Scientist: A lone tyrosine is the only aromatic residue on this helical face of our target, a WXG100 family type VII secretion target from Brachybacterium. The binder is a nanobody, numbered sequentially along its chain.

The target sequence is: MKKGMVPEAVEQMAQQITEAAEQVQQAYTQAAQRVGEFDWTGEDRDRYVTEFESTVGQAVQQVVQQAGDFAERAGKNAAEQREASA

The starting nanobody is: QVQLQESGGGLVQAGGSLRLSCAASGRFVLINIMGWYRQAPGKERELVATIRIVGGAKYADSVRGRFTIARDNAKNTVYLQMNSLNPEDTAVYYCNANLDVNGGDGEDDYWGQGTQVTVSS

Predicted starting complex, target first:
Amino acid sequence: MKKGMVPEAVEQMAQQITEAAEQVQQAYTQAAQRVGEFDWTGEDRDRYVTEFESTVGQAVQQVVQQAGDFAERAGKNAAEQREASA
Amino acid sequence: QVQLQESGGGLVQAGGSLRLSCAASGRFVLINIMGWYRQAPGKERELVATIRIVGGAKYADSVRGRFTIARDNAKNTVYLQMNSLNPEDTAVYYCNANLDVNGGDGEDDYWGQGTQVTVSS
């Protein structure tokens, strides 16, 4: 009788979360490049770049890091369950 | 975890050029700041150049106008083009990566093993 998630299903979920985080990182990297390449003038560039980093950049950093931490814990938990069942 | 691998160091004559590369790898890596530091024998490690994911390079005064930092965000790779090298540029060059938008030391701060650059007169 199984009372928790099966290790293979947990690992598949972790892989999907990892892939989603990678897509967010790629999208942010492309947006960041466009923000950096835009021909801002003077004080406007500093203000817009700072705003972009402190809002979008910080949010993406948190999402990617938290998704990565969750996937690592899920994989470790699946490995422990597999070993306990052996 | 972020792993950094430098390449491109070596021996070059004064007045010559070198291009250093540093590739970052690791799961779930978003690197906001990448840069280069150097340490000559008997001296403290010093900043050479940094560049943010959004752009905007900073340079030490001693290298401004001679060195150019660039990054390829898709590859998480930073480059240092070093022109007009002189013997004072001789040092071990270290790649640095910081995941935090604000920078700083700590768990978000990662270093490579370094690559030797030697400039002969």

What kind of evidence do we have?

Colleague: All the structures and binding outcomes here come from computation, and none is a measurement. Each round is compared with the parent, the best design up to that point.

Scientist: What does R27T+L30R+N32S do in CDR1?

Colleague: It scores below the parent. The mutations move a positive charge along the loop and remove a hydrophobic leucine, but neither design has a reliable placement on the target, so contacts cannot explain the drop.

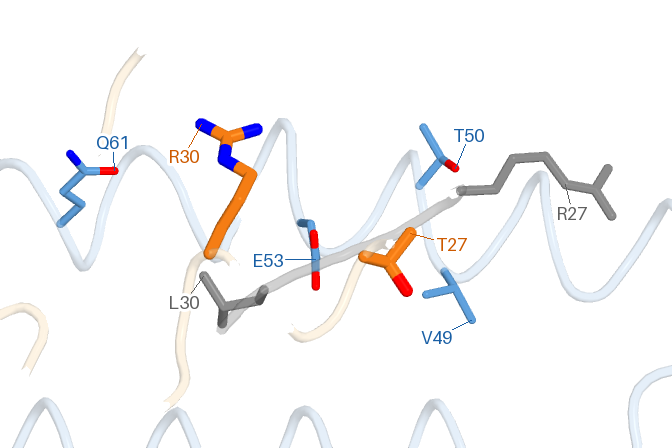
L30R and R27T near target Val49, Thr50, Glu53 and Gln61, with the old binder laid onto the new pose, old side chains gray, new ones orange and target residues blue. Each close-up shows one of several predicted models, with close polar atoms joined by dashes; only those that persist from model to model count as bonds in the text.

Scientist: And R27S+F28Y in CDR1, with R52F in CDR2?

Colleague: That is predicted to bind worse. The binder gives up two arginines, and its position remains too uncertain to say why it suffers.

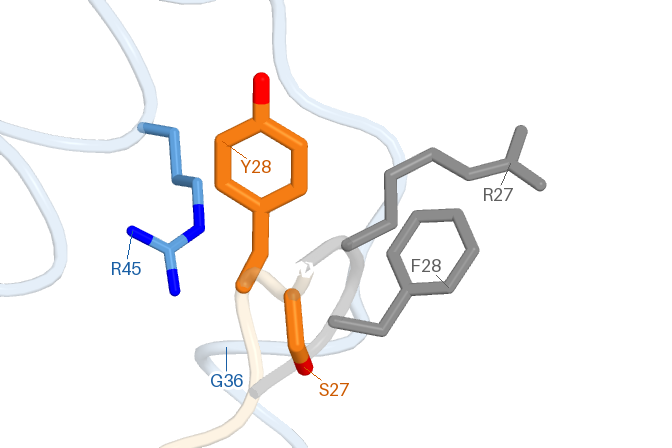
F28Y and R27S with target Gly36 and Arg45, the old binder laid onto the new pose.

Scientist: How about R52P+I53M+V54I, all in CDR2?

Colleague: The set is predicted to be damaging. Proline restricts the backbone and the other mutations reshape hydrophobic side chains, but there is still no dependable pose to interpret.

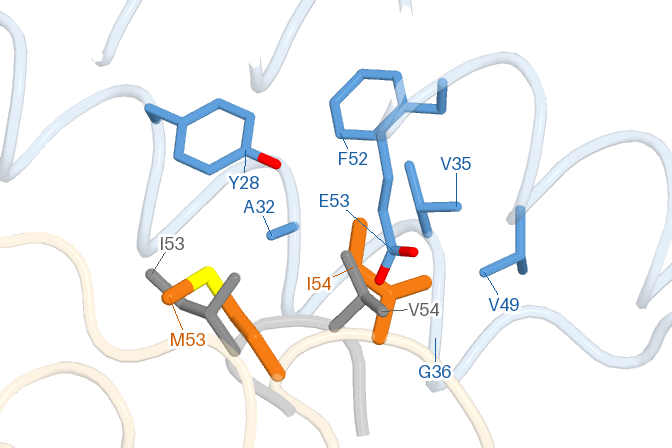
V54I and I53M with target Tyr28, Ala32, Val49 and Glu53.

Scientist: What comes of L99M+D100E in CDR3?

Colleague: It scores level with the parent, which stays. Both mutations preserve the chemistry, one hydrophobic and one acidic, and the placement remains unresolved.

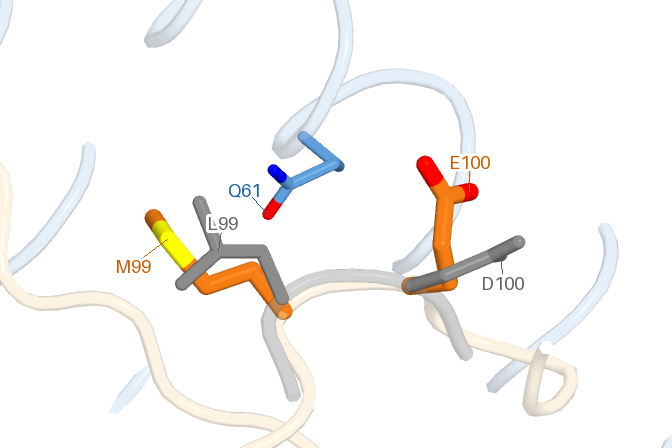
L99M and D100E with target Gln61.

Scientist: Next is L30I in CDR1 with V54A in CDR2.

Colleague: The pair is predicted to bind better and becomes the parent. A credible pose now emerges. The binder's Ile30 rests against target Tyr28, Val60 and Gln61, while its Ala54 just grazes target Ala32, Gly36, Val49 and Glu53. Branched isoleucine plausibly suits the hydrophobic patch around the tyrosine, and alanine may ease crowding, though their contributions cannot be separated.

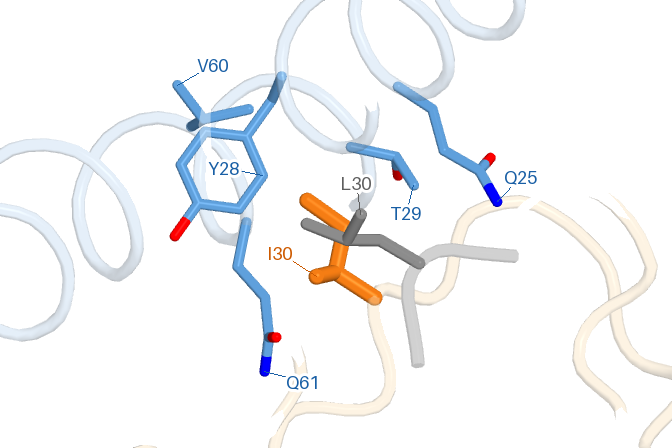
L30I with target Gln25, Tyr28, Val60 and Gln61.

Scientist: What happens with F28G+V29W+N32R in CDR1?

Colleague: It scores far below the parent, and the pose becomes unreliable. The binder's Phe28 had covered target Thr18, Ala21, Val64, Gly68 and Glu72, its Val29 backbone hydrogen-bonded to target Gln25, and its Asn32 brushed target Tyr28. Removing a broad ring while adding bulk nearby may unseat the loop.

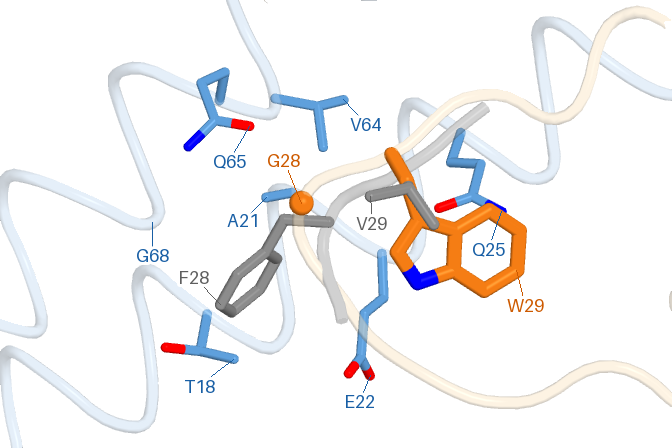
F28G and V29W with target Thr18, Ala21, Gln25 and Val64.

Scientist: And G56I in CDR2, with N98S+V101Y in CDR3?

Colleague: These are predicted to stabilize the complex, and all are carried forward. Where glycine made no lasting contact, the binder's Ile56 reaches target Arg45, Asp46 and Val49. Its Val101 touched only target Glu53, whereas Tyr101 also lies against Thr50 and Ser54 and hydrogen-bonds to Thr50. Binder position 98 stays out of contact. The larger side chains probably help by widening the interface, although binder Ile53 loses touch with target Ala32.

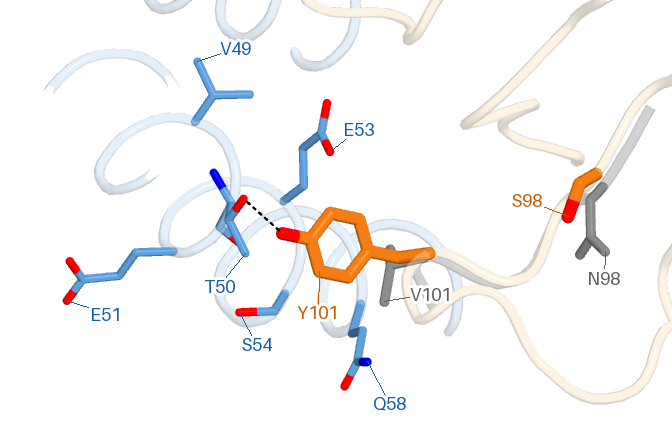
V101Y and N98S with target Thr50, Glu53, Ser54 and Gln58.

Scientist: What about F28P in CDR1 with R52S in CDR2?

Colleague: They are predicted to be tolerated, with no gain, so the parent stays. Binder Pro28 keeps target Thr18 and Ala21 and adds Glu22, but loses Val64, Gly68 and Glu72. Binder Ser52 hardly reaches target Glu53, whereas Arg52 formed a salt bridge there and a hydrogen bond to Thr50. Meanwhile, binder Arg27 switches its salt bridge from target Glu22 to Asp69 and gains contacts with Gln65 and Gly68, which may compensate.

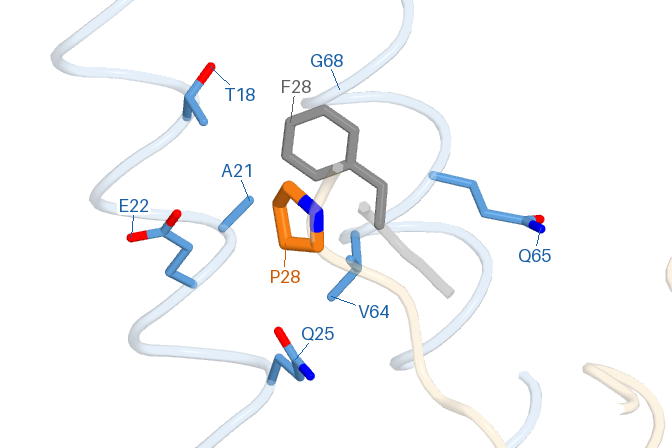
F28P with target Thr18, Ala21, Glu22 and Val64.

Scientist: Does G104R in CDR3 change anything?

Colleague: It scores about the same and is not kept. Neither glycine nor arginine holds a contact with the target, so the added charge apparently finds no partner.

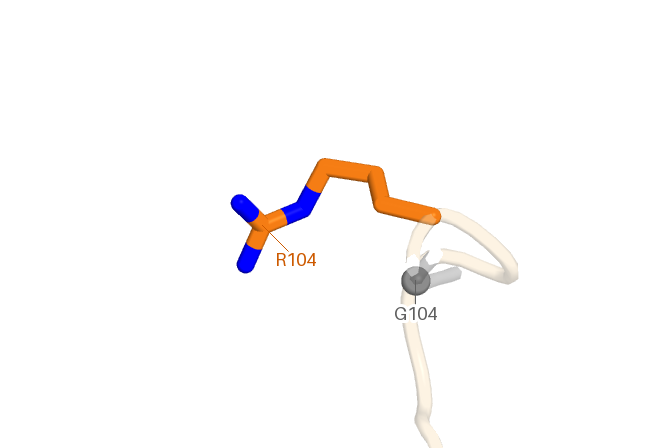
G104R, with no target residue close enough to draw.

Scientist: How does N32F in CDR1 fare?

Colleague: It is predicted to be advantageous and joins the parent. The binder's Asn32 only skimmed target Tyr28, but Phe32 sits against Tyr28, Glu53, Gly57 and Gln61. Glycine leaves room on a helix surface, which a hydrophobic ring can plausibly fill. Elsewhere, binder Ile53 regains target Ala32 and binder Tyr101 reaches Gln58, while hydrogen bonds to target Gln61 and Thr50 disappear. As a single mutation, this one earns the credit.

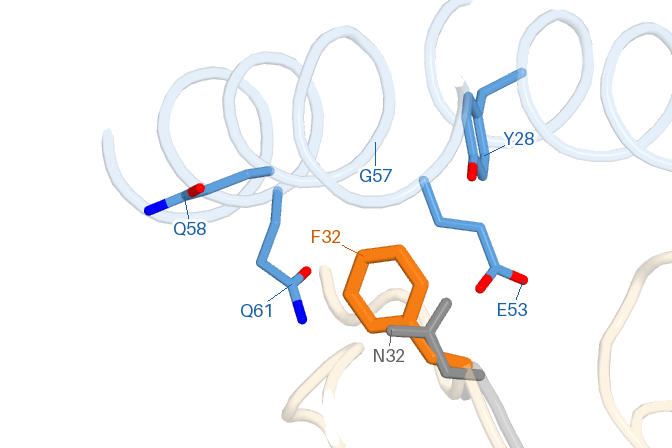
N32F with target Tyr28, Glu53, Gly57 and Gln61.

Scientist: Then F32Y+R52F+Y101R, across all three loops?

Colleague: That is predicted to bind far worse, with no trustworthy pose. It adds a hydroxyl to the ring beside target Gly57, removes the binder's salt bridge to Glu53, and replaces the tyrosine lying on target Glu53, Ser54 and Gln58. Any of these could contribute.

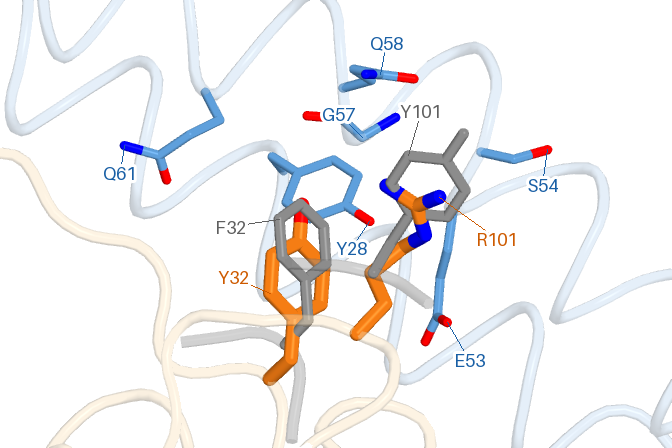
F32Y and Y101R with target Tyr28, Glu53, Gly57 and Gln58.

Scientist: What of R27K+F28Y+I30S in CDR1?

Colleague: It is predicted to destabilize the complex severely, and the binder no longer settles in place. Lysine keeps the charge that paired with target Glu22, and tyrosine keeps the ring near Thr18. Serine, however, removes the hydrophobic bulk against target Tyr28 and Val60, making it a reasonable but unproven suspect.

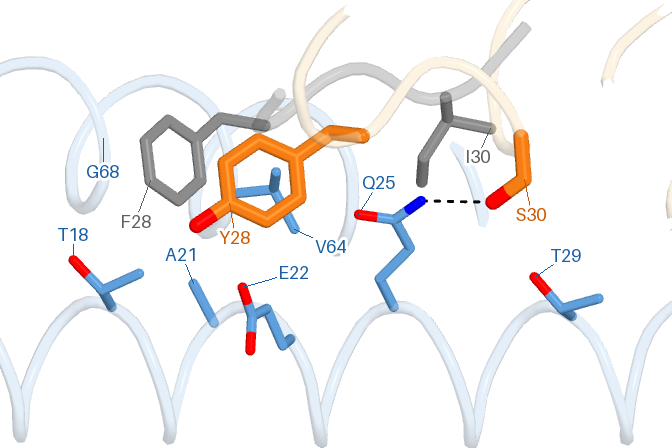
F28Y and I30S with target Thr18, Ala21, Gln25 and Val64.

Scientist: And F28S+V29I+F32Y in the same loop?

Colleague: This scores far below the parent and also lacks a convincing pose. The binder's two phenylalanines, one by target Ala21 and one by Gly57, give way to hydroxyl-bearing residues, which may suit those surfaces poorly. Binder Val29 bonded to target Gln25 through its backbone, which isoleucine could do in principle.

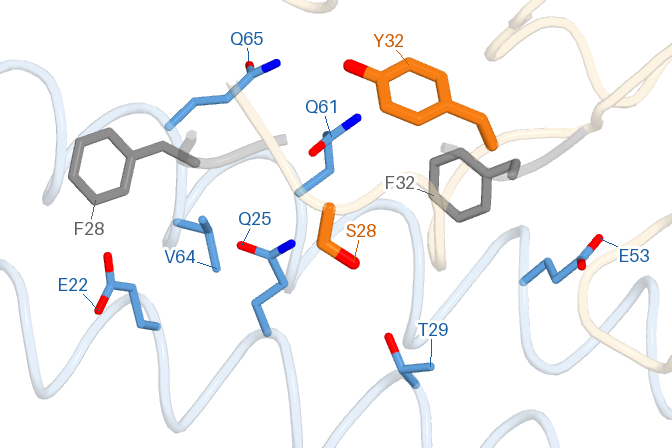
F28S and F32Y with target Glu22, Gln25, Glu53 and Gln61, the variant laid onto the earlier design's pose.

Scientist: How about F28R+F32E in CDR1, with L99Y in CDR3?

Colleague: The combination is predicted to be very damaging. Binder Arg28 retains only target Gly68 from the phenylalanine's broad footprint. Binder Glu32 hydrogen-bonds to target Tyr28, but loses Gly57 and Gln61 and sits close to Glu53, where like charges probably repel. Binder Tyr99 loses the backbone hydrogen bond that Leu99 made to target Gln61, and the salt bridge to Glu22 goes too.

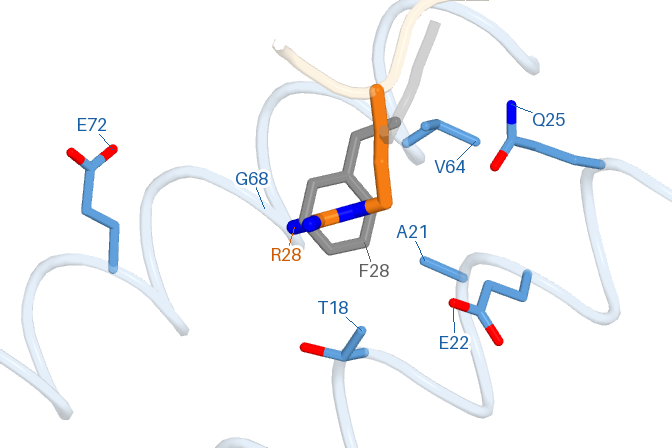
F28R with target Thr18, Ala21, Val64 and Gly68.

Scientist: What does F32L+R52S+G106P do, one in each loop?

Colleague: It scores above the parent and replaces it. Binder Leu32 gives up target Tyr28 and Glu53, keeps Gly57 and Gln61, and adds Gln58. Binder Ser52 trades arginine's salt bridge for a hydrogen bond to target Glu53, and the backbones of binder Ile53 and Ala54 now bond to that glutamate too. Smaller side chains may let CDR2 cradle it, although contacts with target Arg45 and Val49 thin out. Binder Pro106, like the glycine before it, has no stable target contact. No mutation is isolated here, and R52S brought no net gain alongside F28P.

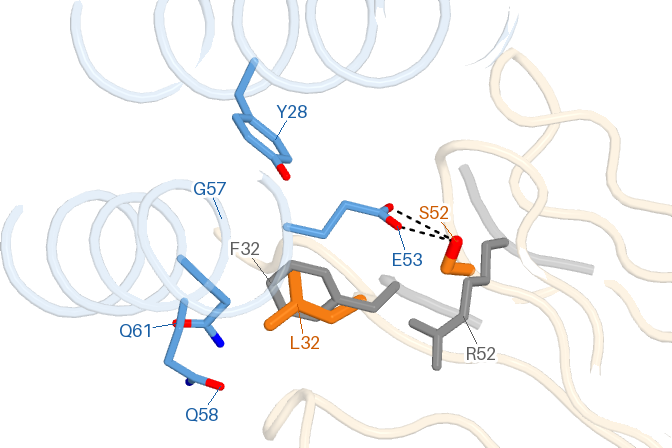
F32L and R52S with target Tyr28, Glu53, Gly57, Gln58 and Gln61.

Scientist: And D105N in CDR3?

Colleague: It is predicted to be neutral, so the parent stands. Neither residue engages the target, which probably explains why removing the charge matters little.

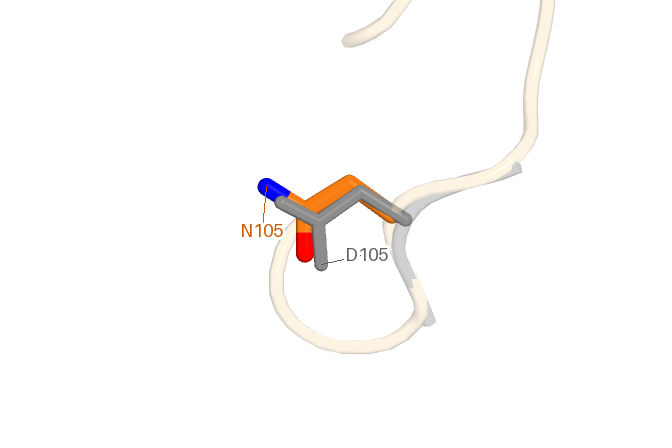
D105N, with no target residue near enough to show.

Scientist: What follows from I53Y+A54W+I56H in CDR2?

Colleague: Predicted binding is much worse, and the pose becomes uncertain. In the parent, binder Ile53 contacts target Tyr28, Thr29 and Ala32, binder Ala54 nestles against Glu53, and binder Ile56 meets Asp46 and Val49. The bulky rings likely crowd this close fit and disturb the backbone bonds to Glu53.

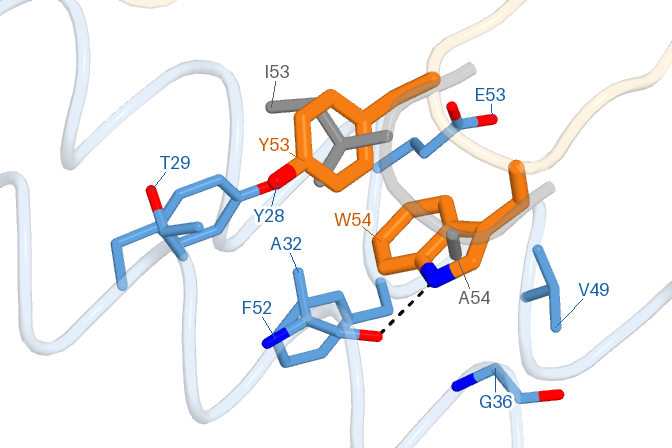
A54W and I53Y with target Tyr28, Ala32, Gly36, Val49 and Glu53.

Scientist: How does F28Y in CDR1 fare with Y101L in CDR3?

Colleague: It scores far below the parent. Binder Tyr28 keeps target Thr18 and Gly68, adding a hydrogen bond to Thr18 and contact with Glu72. Binder Leu101 keeps target Glu53 and Ser54 but loses Thr50 and the backbone bond to Gln58. Binder Leu32 also lifts off target Gly57, Gln58 and Gln61. Those losses seem to outweigh the gains, including new backbone bonds to Gln61, but neither mutation can be blamed alone.

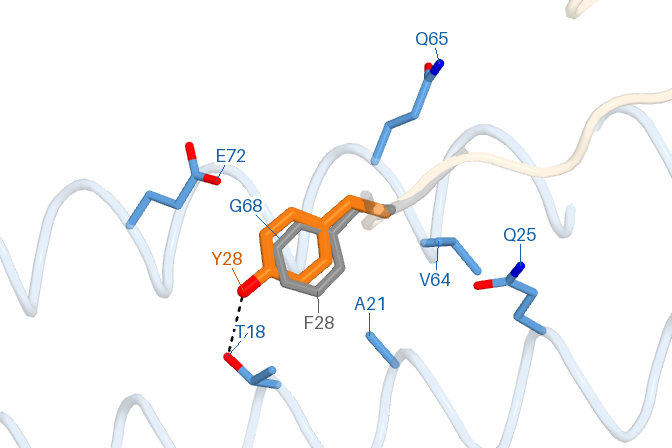
F28Y with target Thr18, Ala21, Gly68 and Glu72.

Scientist: Which design comes out best overall?

Colleague: The parent formed by F32L+R52S+G106P, which also carries L30I+V54A and G56I+N98S+V101Y. It is predicted to bind far better than the start, with moderate confidence in its interface.

Its sequence is: QVQLQESGGGLVQAGGSLRLSCAASGRFVIILIMGWYRQAPGKERELVATISIAGIAKYADSVRGRFTIARDNAKNTVYLQMNSLNPEDTAVYYCNASLDYNGGDPEDDYWGQGTQVTVSS

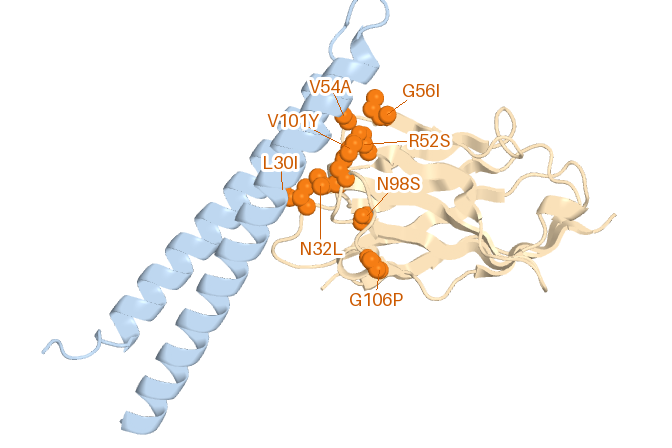
The final complex, with the target pale blue, the binder pale orange and side chains that differ from the start as orange spheres.

Scientist: So what does this target want from a binder?

Colleague: The predictions favor a hydrophobic CDR1, with Ile30 against target Tyr28 and Val60, leucine or phenylalanine at binder position 32 over Gly57, and Phe28 near Thr18 and Gly68, where proline is tolerated alongside R52S. Binder Arg27 pairs with target Glu22 and Glu72 at the edge.

In CDR2, they favor small Ser52 and Ala54 around target Glu53, with Ile53 and Ile56 covering the neighboring surface. In CDR3, Tyr101 spans target Thr50 to Ser54, and the backbones of Leu99 and Tyr101 bond to Gln58. The charge changes at binder positions 104 and 105 offer nothing.

Most of this evidence comes from combined mutations, but the predictions argue against polar or charged side chains at binder positions 28, 30 and 32, acid beside target Glu53, bulky rings in CDR2, and giving up Tyr101.